Side-chain substitutions in a minibinder against a Clostridiaceae TetR/AcrR family regulator

This site on a TetR/AcrR family transcriptional regulator from Clostridiaceae poses a problem of mixed chemistry. A largely helical surface sets nonpolar and aromatic side chains among threonines and charges of both signs, so a binder must cover the former without leaving the polar groups short of partners. All structures and binding outcomes described here are computed, and none comes from an experiment.

Target sequence: MPKIIEGIEDKIFTSAFDLFSEHGYKNVDMKIIAKKSGIAVGTLYNYYPNKKTLFLNVFNKSWIDTFKKLDNIIYGNLNKQTKIKKFVQILYDEIYERKGMGKHLIRSSKFNNQEINIKQELLLRLKKIISIDEKDEELKCKYQIRLLQTILVTVITMMNEHPEEYEENIDYLSNYLWVIYENIEKY

Starting binder sequence: GRERFEALVREAERLLAIVRDEDVYVIVKDHLEAMKFTFEHVSGEEAERYLEELLELIIRILREAARR

A model of the two together, with the target as the first chain:
Amino acid sequence: MPKIIEGIEDKIFTSAFDLFSEHGYKNVDMKIIAKKSGIAVGTLYNYYPNKKTLFLNVFNKSWIDTFKKLDNIIYGNLNKQTKIKKFVQILYDEIYERKGMGKHLIRSSKFNNQEINIKQELLLRLKKIISIDEKDEELKCKYQIRLLQTILVTVITMMNEHPEEYEENIDYLSNYLWVIYENIEKY
Amino acid sequence: GRERFEALVREAERLLAIVRDEDVYVIVKDHLEAMKFTFEHVSGEEAERYLEELLELIIRILREAARR
């Protein structure tokens, strides 16, 4: 006998994800999310006390599968240049899918009152790909943080400026990272 | 080279000073600071050229944001 796997939370998640991705945080309210979810707005408030809490949960939960994809690349048998390209490709695709939510990755500290900090999770994985010694000085840590920020902003910039050039955008970003990595000053 | 990069930075900073969109301002400010830091820690014409090209893209975004 099949088990019905339908939760109010899954309906809320899908509705909120689609609405936030399409219209951005500011242009979505709880009433519209409840309507799309097929529930009363009072019911929605029983699950999430406000829009900010709902957004953070949906945004953070949506990235869990992404981290699994990145881990498969990190621990896979690939050379470093290929790992960099796949890291960029995965980020590009995931930011593209989230459209109007993409800039929240760049400003994640403003919404970082939740258990999962997506920007920090990405940084941890970037550190493993770009081969930074954990016992190195603060300079390398600062460099890695700035590199991640550059990647995130550049992905969004290229989507806006060159929307039809997927492969060129990926190649440019991966080559950029590879060239920077090879030419970083050693101390 | 350094002269061109620094000229692009000055233009980006000029435009950033007049941008009214807070999201654009914060995002670009952080990115610009990251690019300035990276430029001081890399060497080679290819690395410098990539940084200059990215900065040119940022300037285009800032010009659109500043036209408001």
């Amino acid at each position: 006998m099949p088990k019905i796997i339908e939760g109010i939370e899954d309906k809320i998640f899908t509705s909120a994800f689609d609405l936030f991705s399409e219209h951005g945080y500011k242009n979505v309210d709880m009433k519209i999310i409840a309507k799309k979810s097929g529930i009363a707005v009072g019911t929605l408030y029983n699950y999430y006390p406000n829009k900010k809490t709902l957004f953070l949960n949906v945004f953070n939960k949506s990235w869990i599968d992404t981290f699994k994809k990145l881990d498969n690349i990190i621990y896979g048998n690939l050379n470093k240049q290929t790992k960099i390209k796949k890291f960029v490709q995965i980020l590009y695709d995931e930011i593209y899918e989230r459209k109007g939510m993409g800039k929240h990755l760049i400003r994640s500290s403003k919404f970082n009152n939740q258990e999962i900090n997506i920007k920090q999770e990405l940084l941890l994985r970037l550190k493993k790909i770009i081969s930074i010694d954990e016992k190195d000085e603060e300079l390398k840590c600062k460099y890695q943080i700035r590199l991640l920020q550059t990647i995130l902003v550049t992905v969004i910039t290229m989507m806006n400026e060159h929307p039809e050039e997927y492969e060129e955008n990926i190649d440019y970003l991966s080559n950029y990272l590879w060239v920077i990595y090879e030419n970083i000053e050693k101390y | 080279g350094r002269e061109r990069f620094e000229a692009l930075v000055r233009e980006a900073e000029r435009l950033l000073a007049i941008v009214r969109d807070e999201d654009v301002y914060v995002i670009v400010k952080d990115h610009l600071e990251a690019m300035k830091f990276t430029f001081e820690h890399v060497s080679g014409e290819e690395a410098e050229r990539y940084l200059e090209e990215l900065l040119e893209l940022i300037i285009r975004i800032l010009r659109e944001a500043a036209r408001r």

The 68-residue binder presents its second and third helices to the site. In what follows, residues numbered above 100 belong to the target and all others to the binder. Each variant is compared with its parent, the best design up to that point.

(1) A34D/Y50L/L57K merits attention because it greatly improves predicted binding. On helix 2, Ala34 only rests against target Arg146, whereas Asp34 adds a salt bridge. On helix 3, Leu50 retains the contacts of Tyr50 with Tyr172, Asn175, Tyr176 and Val179 and adds a hydrogen bond to Tyr172 involving the backbone. Leu57 lies against Thr157, while Lys57 reaches Met158 and Tyr172 and pairs with Glu168. The new charge pairs plausibly outweigh the lost Glu53–Tyr172 hydrogen bond and Arg60–Glu161 salt bridge, although no single substitution can be credited. All three are carried forward.

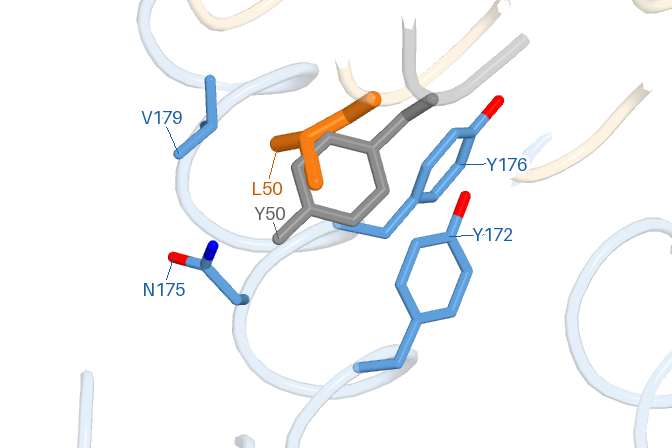
Y50L beside target Tyr172, Asn175, Tyr176 and Val179, with the old side chain gray, the new one orange and target residues blue. Here and below, any dashes link polar atoms that lie close in one sampled model; the text goes by what most predictions agree on, which may be fewer bonds.

(2) Where H41R is made, predicted affinity falls sharply. His41, late in helix 2, lies against target Tyr143 and Ile184 and shares a main-chain hydrogen bond with Glu185. Arg41 keeps that bond and the Tyr143 contact but trades Ile184 for Tyr187, and Ile27 loses touch with Arg107. These modest changes do not readily explain so large a loss. The parent is retained.

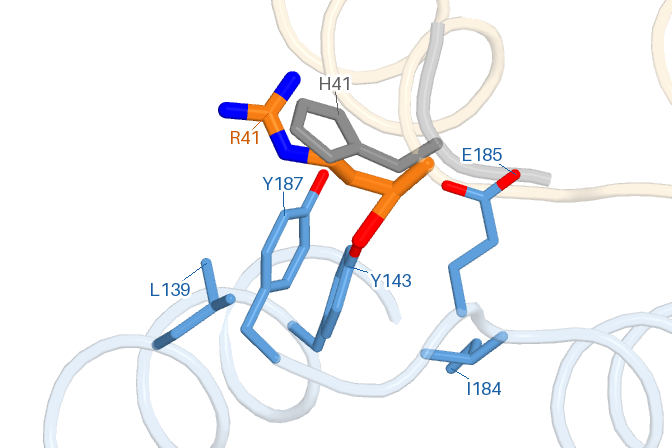
H41R with target Tyr143, Ile184, Glu185 and Tyr187.

(3) The binder bearing T38D/A47W/L50I is predicted to hold the target far less well than the parent, and it cannot be placed reliably. In the parent, Thr38 and Ala47 graze the nonpolar patch around target Ile180, and Leu50 covers Tyr172, Tyr176 and Val179. A charge near that patch, a bulky indole and a β-branched residue within a helix are each possible causes. None is adopted.

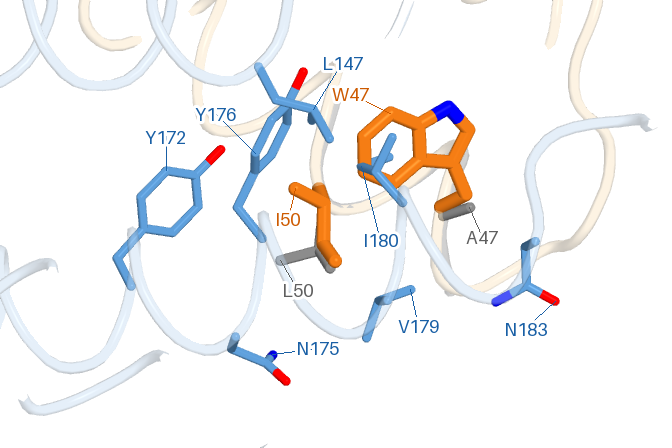
L50I and A47W laid onto the parent's pose, near target Tyr172, Tyr176, Val179, Ile180 and Asn183.

(4) With H31F, computed binding comes out weaker than for the parent. His31, on helix 2, touches target Thr150 and Val153, but Phe31 keeps only Val153. Ile27 loses its own contact with Val153, and peripheral contacts are both gained and lost. The larger, nonpolar ring may seat the helix less well in this parent, and His31 stays.

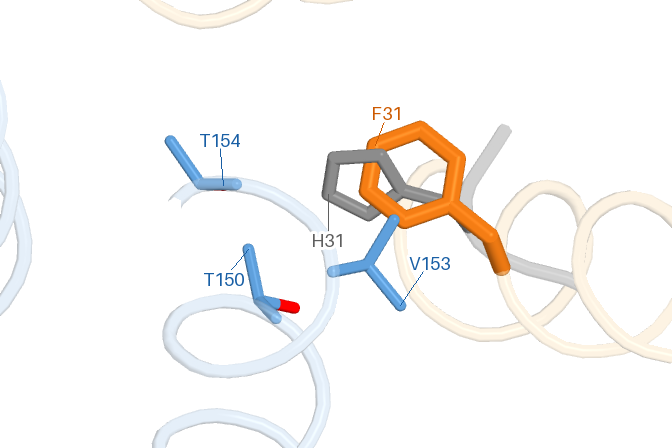
H31F with target Thr150, Val153 and Thr154.

(5) L54A is of interest because it severely impairs predicted binding. Leu54 sits midway along helix 3, against the rings of target Tyr172 and Tyr176. With alanine there, no dependable arrangement of the complex emerges. A methyl group presumably cannot fill the space beside these rings, which points to Leu54 as a hydrophobic anchor. It is retained.

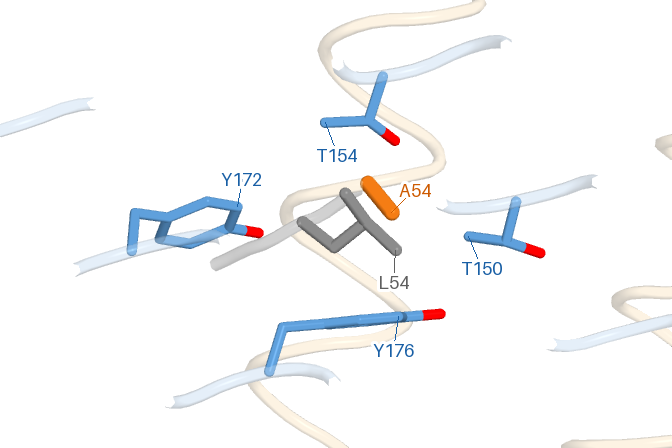
L54A with target Thr150, Thr154, Tyr172 and Tyr176.

(6) Where H41R/E53S/K57E is introduced, modelled affinity slips. Arg41 now forms hydrogen bonds to target Tyr143 and Tyr187, but Ser53 scarcely reaches Tyr172, which Glu53 contacts. Glu57 gives up the Lys57 salt bridge to Glu168 and, despite a hydrogen bond to His162, brings negative charge close to Glu161. Repulsion is a reasonable suspect, but H41R alone is already unfavorable in this parent. The variant is set aside.

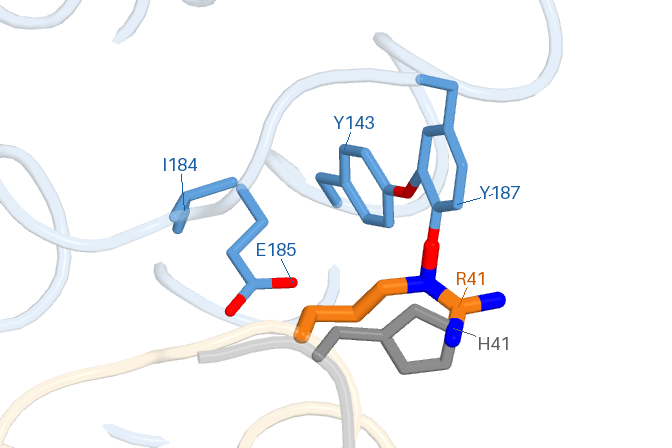
H41R with target Tyr143, Ile184, Glu185 and Tyr187.

(7) The binder bearing D34W is expected to bind much more poorly than the parent. Asp34 lies against target Arg146 and pairs with its guanidinium group, whereas the tryptophan variant yields no trustworthy model of the complex. The indole removes the complementary charge and is probably too large for a position that has accommodated alanine and aspartate. Asp34 is kept.

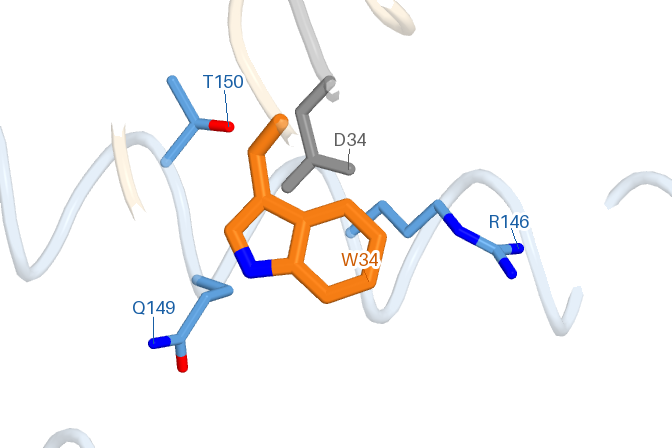
D34W with target Arg146, Gln149 and Thr150.

(8) With I58Q, predicted binding is stronger than for the parent. Ile58, on helix 3, makes only glancing contact with target Thr157, while the Gln58 amide forms a hydrogen bond to it. Nearby, Lys57 settles against Thr157, and both Lys57 and Arg60 gain salt bridges to Glu161, although Leu50 loses contacts with Tyr172 and Asn175. A polar partner for the threonine appears to secure this end of the helix. The variant becomes the parent.

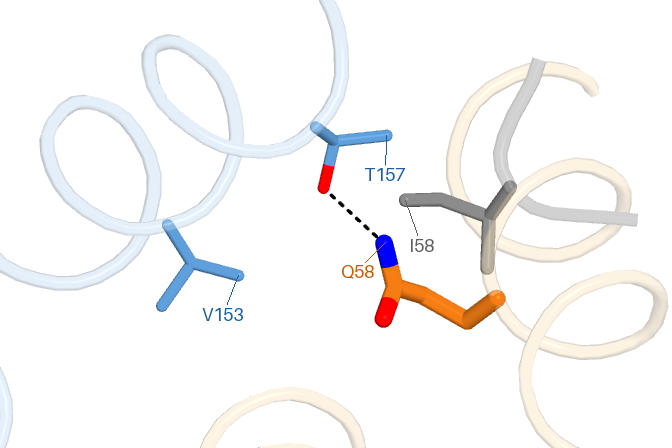
I58Q with target Val153 and Thr157.

(9) T38L deserves a look, as it improves computed binding. In the current parent, Thr38 on helix 2 touches target Ile180; Leu38 instead lies against Arg146 and Thr150. Glu53 recovers its hydrogen bond to Tyr172, while Phe37 loses Leu139. The longer nonpolar side chain probably fills the space between helix 2 and the target more fully, and leucine also favors helical structure more than threonine does. T38L is carried forward.

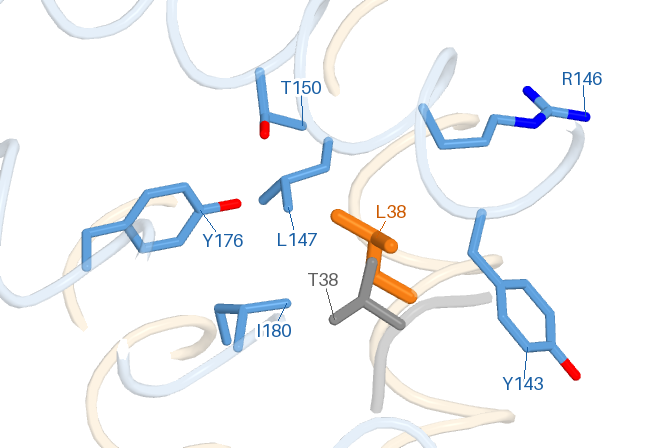
T38L with target Tyr143, Arg146, Leu147, Thr150, Tyr176 and Ile180.

(10) Where R60Q is made, predicted affinity is essentially preserved. Arg60, toward the end of helix 3, forms a salt bridge with target Glu161, and Gln60 has no persistent partner on the target. The bridge seems to add little, perhaps because Lys57 already pairs with the same carboxylate. The parent is unchanged.

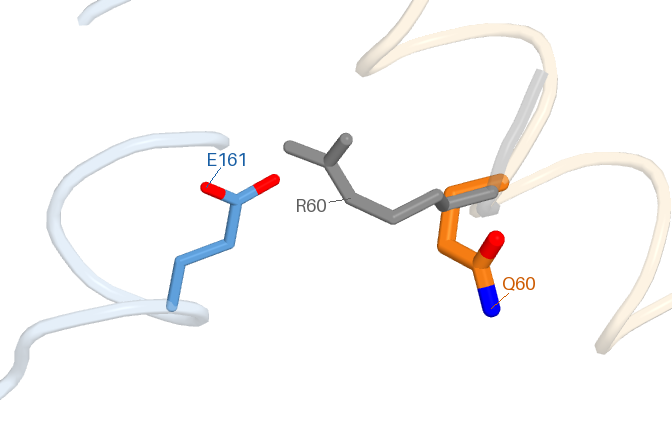
R60Q with target Glu161.

(11) The binder bearing E46K is modelled to bind about as well as the parent. Near the start of helix 3, glutamate and lysine both lean against target Val179. Since reversing the charge makes little difference, the contact probably uses the methylene groups that the two side chains share. Glu46 remains.

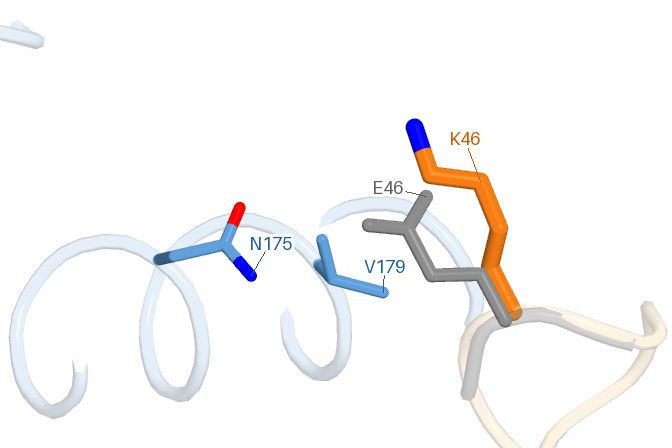
E46K with target Asn175 and Val179.

(12) With V26D, computed binding comes out about equal to that of the parent. Val26, early in helix 2, rests against target Arg107, and Asp26 replaces this contact with salt bridges to Arg107 and Lys110. Elsewhere, the His41–Tyr143 and Ala47–Asn183 contacts disappear. Those losses, or the cost of stripping water from the charges, may cancel the benefit. The substitution is not taken up.

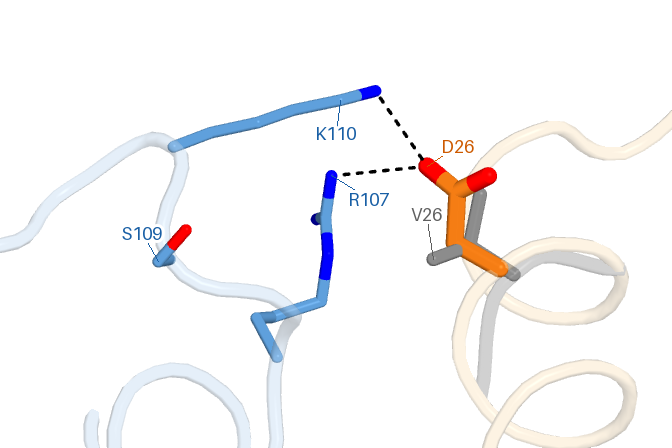
V26D with target Arg107, Ser109 and Lys110.

(13) H31F/H41R/R60Q is worth noting because it leaves predicted binding about where it is. Phe31 here retains both target Thr150 and Val153, Arg41 reproduces the contacts of His41 with Tyr143 and the Glu185 main chain, and Gln60 again gives up Glu161. H31F and H41R are each unfavorable in an earlier parent, so their effects seem to depend on context, whether the intervening I58Q and T38L or their combination here. The parent stands.

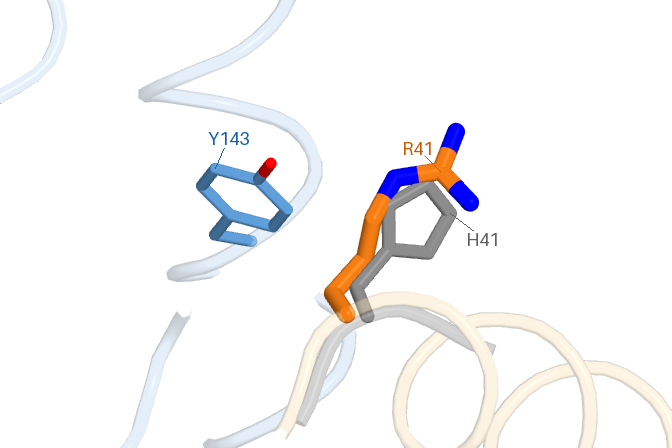
H41R with target Tyr143.

(14) Where D23Q is introduced, expected affinity holds roughly steady. Asp23, near the start of helix 2, forms salt bridges with target Lys103 and Arg107, which Gln23 merely brushes. As with V26D, altering the charge pairs at this basic edge has little net effect, possibly because water competes well for them. Asp23 is left in place.

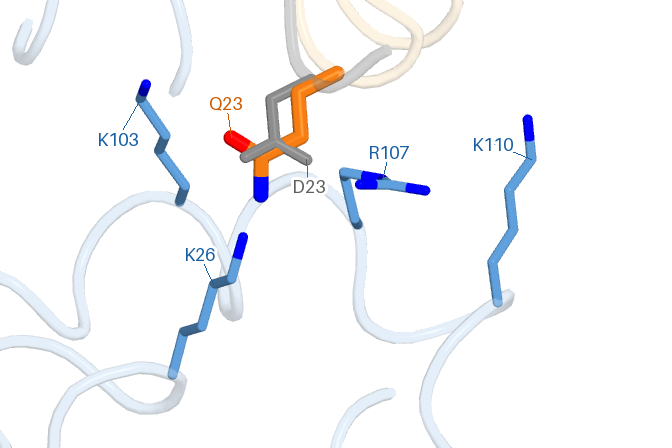
D23Q with target Lys103, Arg107 and Lys110.

(15) The binder bearing H41R/K57L/R68Q is predicted to bind far more weakly than the parent, and its position on the target is uncertain. In the parent, Lys57 runs along target Thr157, Met158 and Tyr172 and pairs with Glu161, a pairing that leucine cannot make. Terminal Arg68 has no lasting target contact to lose. K57L is a plausible cause, but H41R, with its variable effects, prevents a firm assignment. All three are discarded.

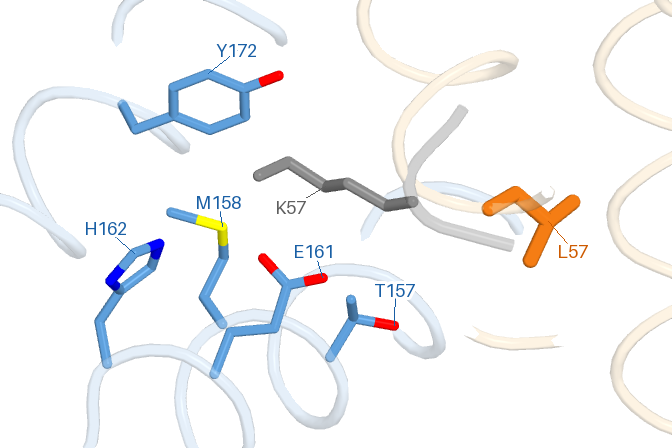
K57L laid onto the parent's pose, near target Thr157, Met158, Glu161 and Tyr172.

(16) With V26L/I27E/R60P, modelled binding is much weaker than for the parent, and no convincing complex is obtained. Val26 borders target Arg107, and Ile27 sits against Ile106, Arg107 and Val153, where glutamate would put a charge on partly nonpolar surface. Proline at position 60 may distort helix 3, a likelier problem than the missing salt bridge given the tolerance of R60Q. The contributions cannot be separated, and the parent is kept.

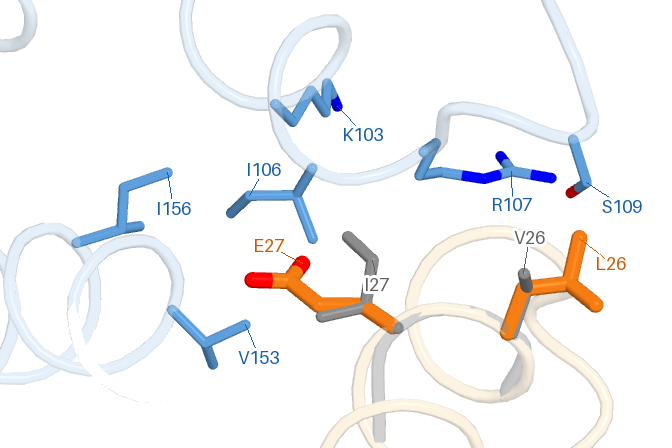
I27E and V26L laid onto the parent's pose, near target Ile106, Arg107, Val153 and Ile156.

(17) M35A/F37M/L50M warrants a look because it greatly weakens predicted binding. Ala35 loses the marginal contact of Met35 with target Thr150. Met37 still meets Tyr143 and Arg146, as Phe37 does, and Met50 covers the same residues as Leu50, plus Asn175. Elsewhere, Ile27 leaves Ile106 and Arg107 and Leu51 leaves Tyr176, while His41 and Ile61 gain contacts. Flexible methionines may fit less snugly, but the contacts explain the loss only in part. The variant is not pursued.

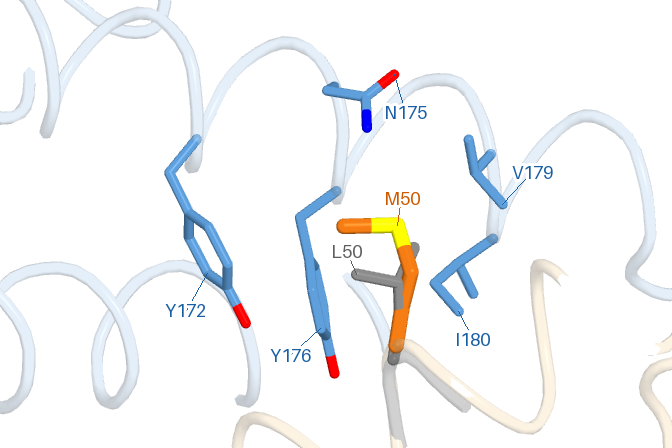
L50M with target Tyr172, Asn175, Tyr176, Val179 and Ile180.

(18) Where D34K is made, computed affinity declines. Lys34 still lies against target Arg146 and Gln149, but it loses the salt bridge that Asp34 makes with the first and the hydrogen bond it makes with the second. Because the packing partners are unchanged, the result suggests that the carboxylate itself matters beside this arginine. Asp34 is retained.

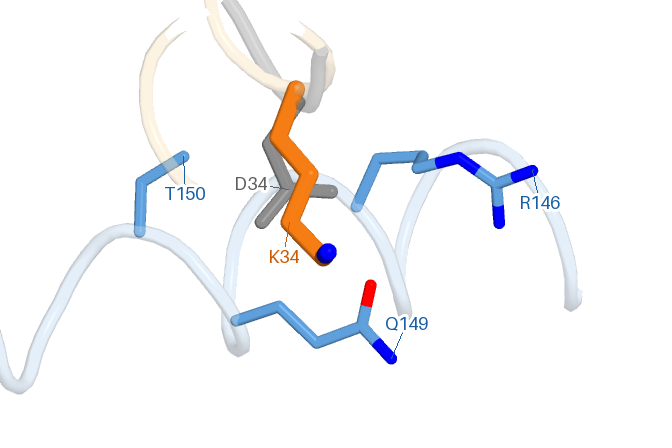
D34K with target Arg146, Gln149 and Thr150.

The best design overall is variant 9, which carries A34D/T38L/Y50L/L57K/I58Q. It is predicted to bind far better than the starting design, and its interface is modelled with confidence.

Final binder sequence: GRERFEALVREAERLLAIVRDEDVYVIVKDHLEDMKFLFEHVSGEEAERLLEELLEKQIRILREAARR

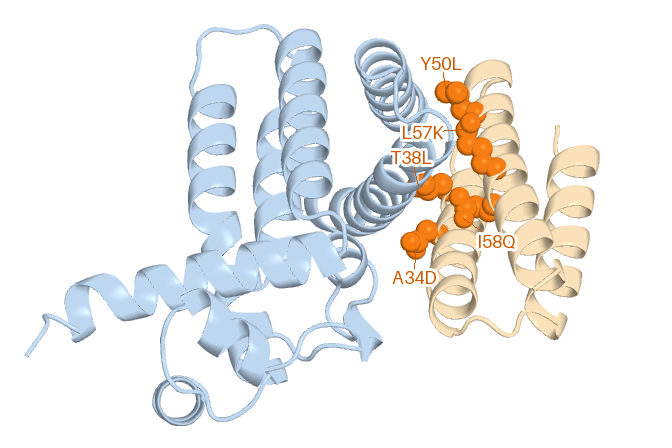
The whole final complex, with the target pale blue, the binder pale orange and the side chains that differ from the start as orange spheres.

The predictions favor a binder with a well-filled nonpolar center flanked by matched polar groups. On helix 3, they favor a substantial hydrophobic side chain at position 54, here leucine, against target Tyr172 and Tyr176, with Leu50 and Leu51 extending the cover to Val179 and Ile180. Glutamine at 58 supplies a hydrogen bond to Thr157, and lysine at 57 appears to suit the acidic surroundings of Glu161, though it is never varied alone. On helix 2, they favor aspartate at 34 facing Arg146 and Gln149, and leucine at 38 against Arg146 and Thr150. Ile27 and Phe37 add packing, with support only from combined variants, and histidine is the safer choice at 31 and 41.

The peripheral charge changes at 23, 26, 46 and 60 have little predicted effect, so a salt bridge does not guarantee a gain. The computed results argue against tryptophan or lysine at 34 and against truncating Leu54. Less directly, they also discourage acidic residues at 27, 38 and 57, a bulky residue at 47, and proline within helix 3.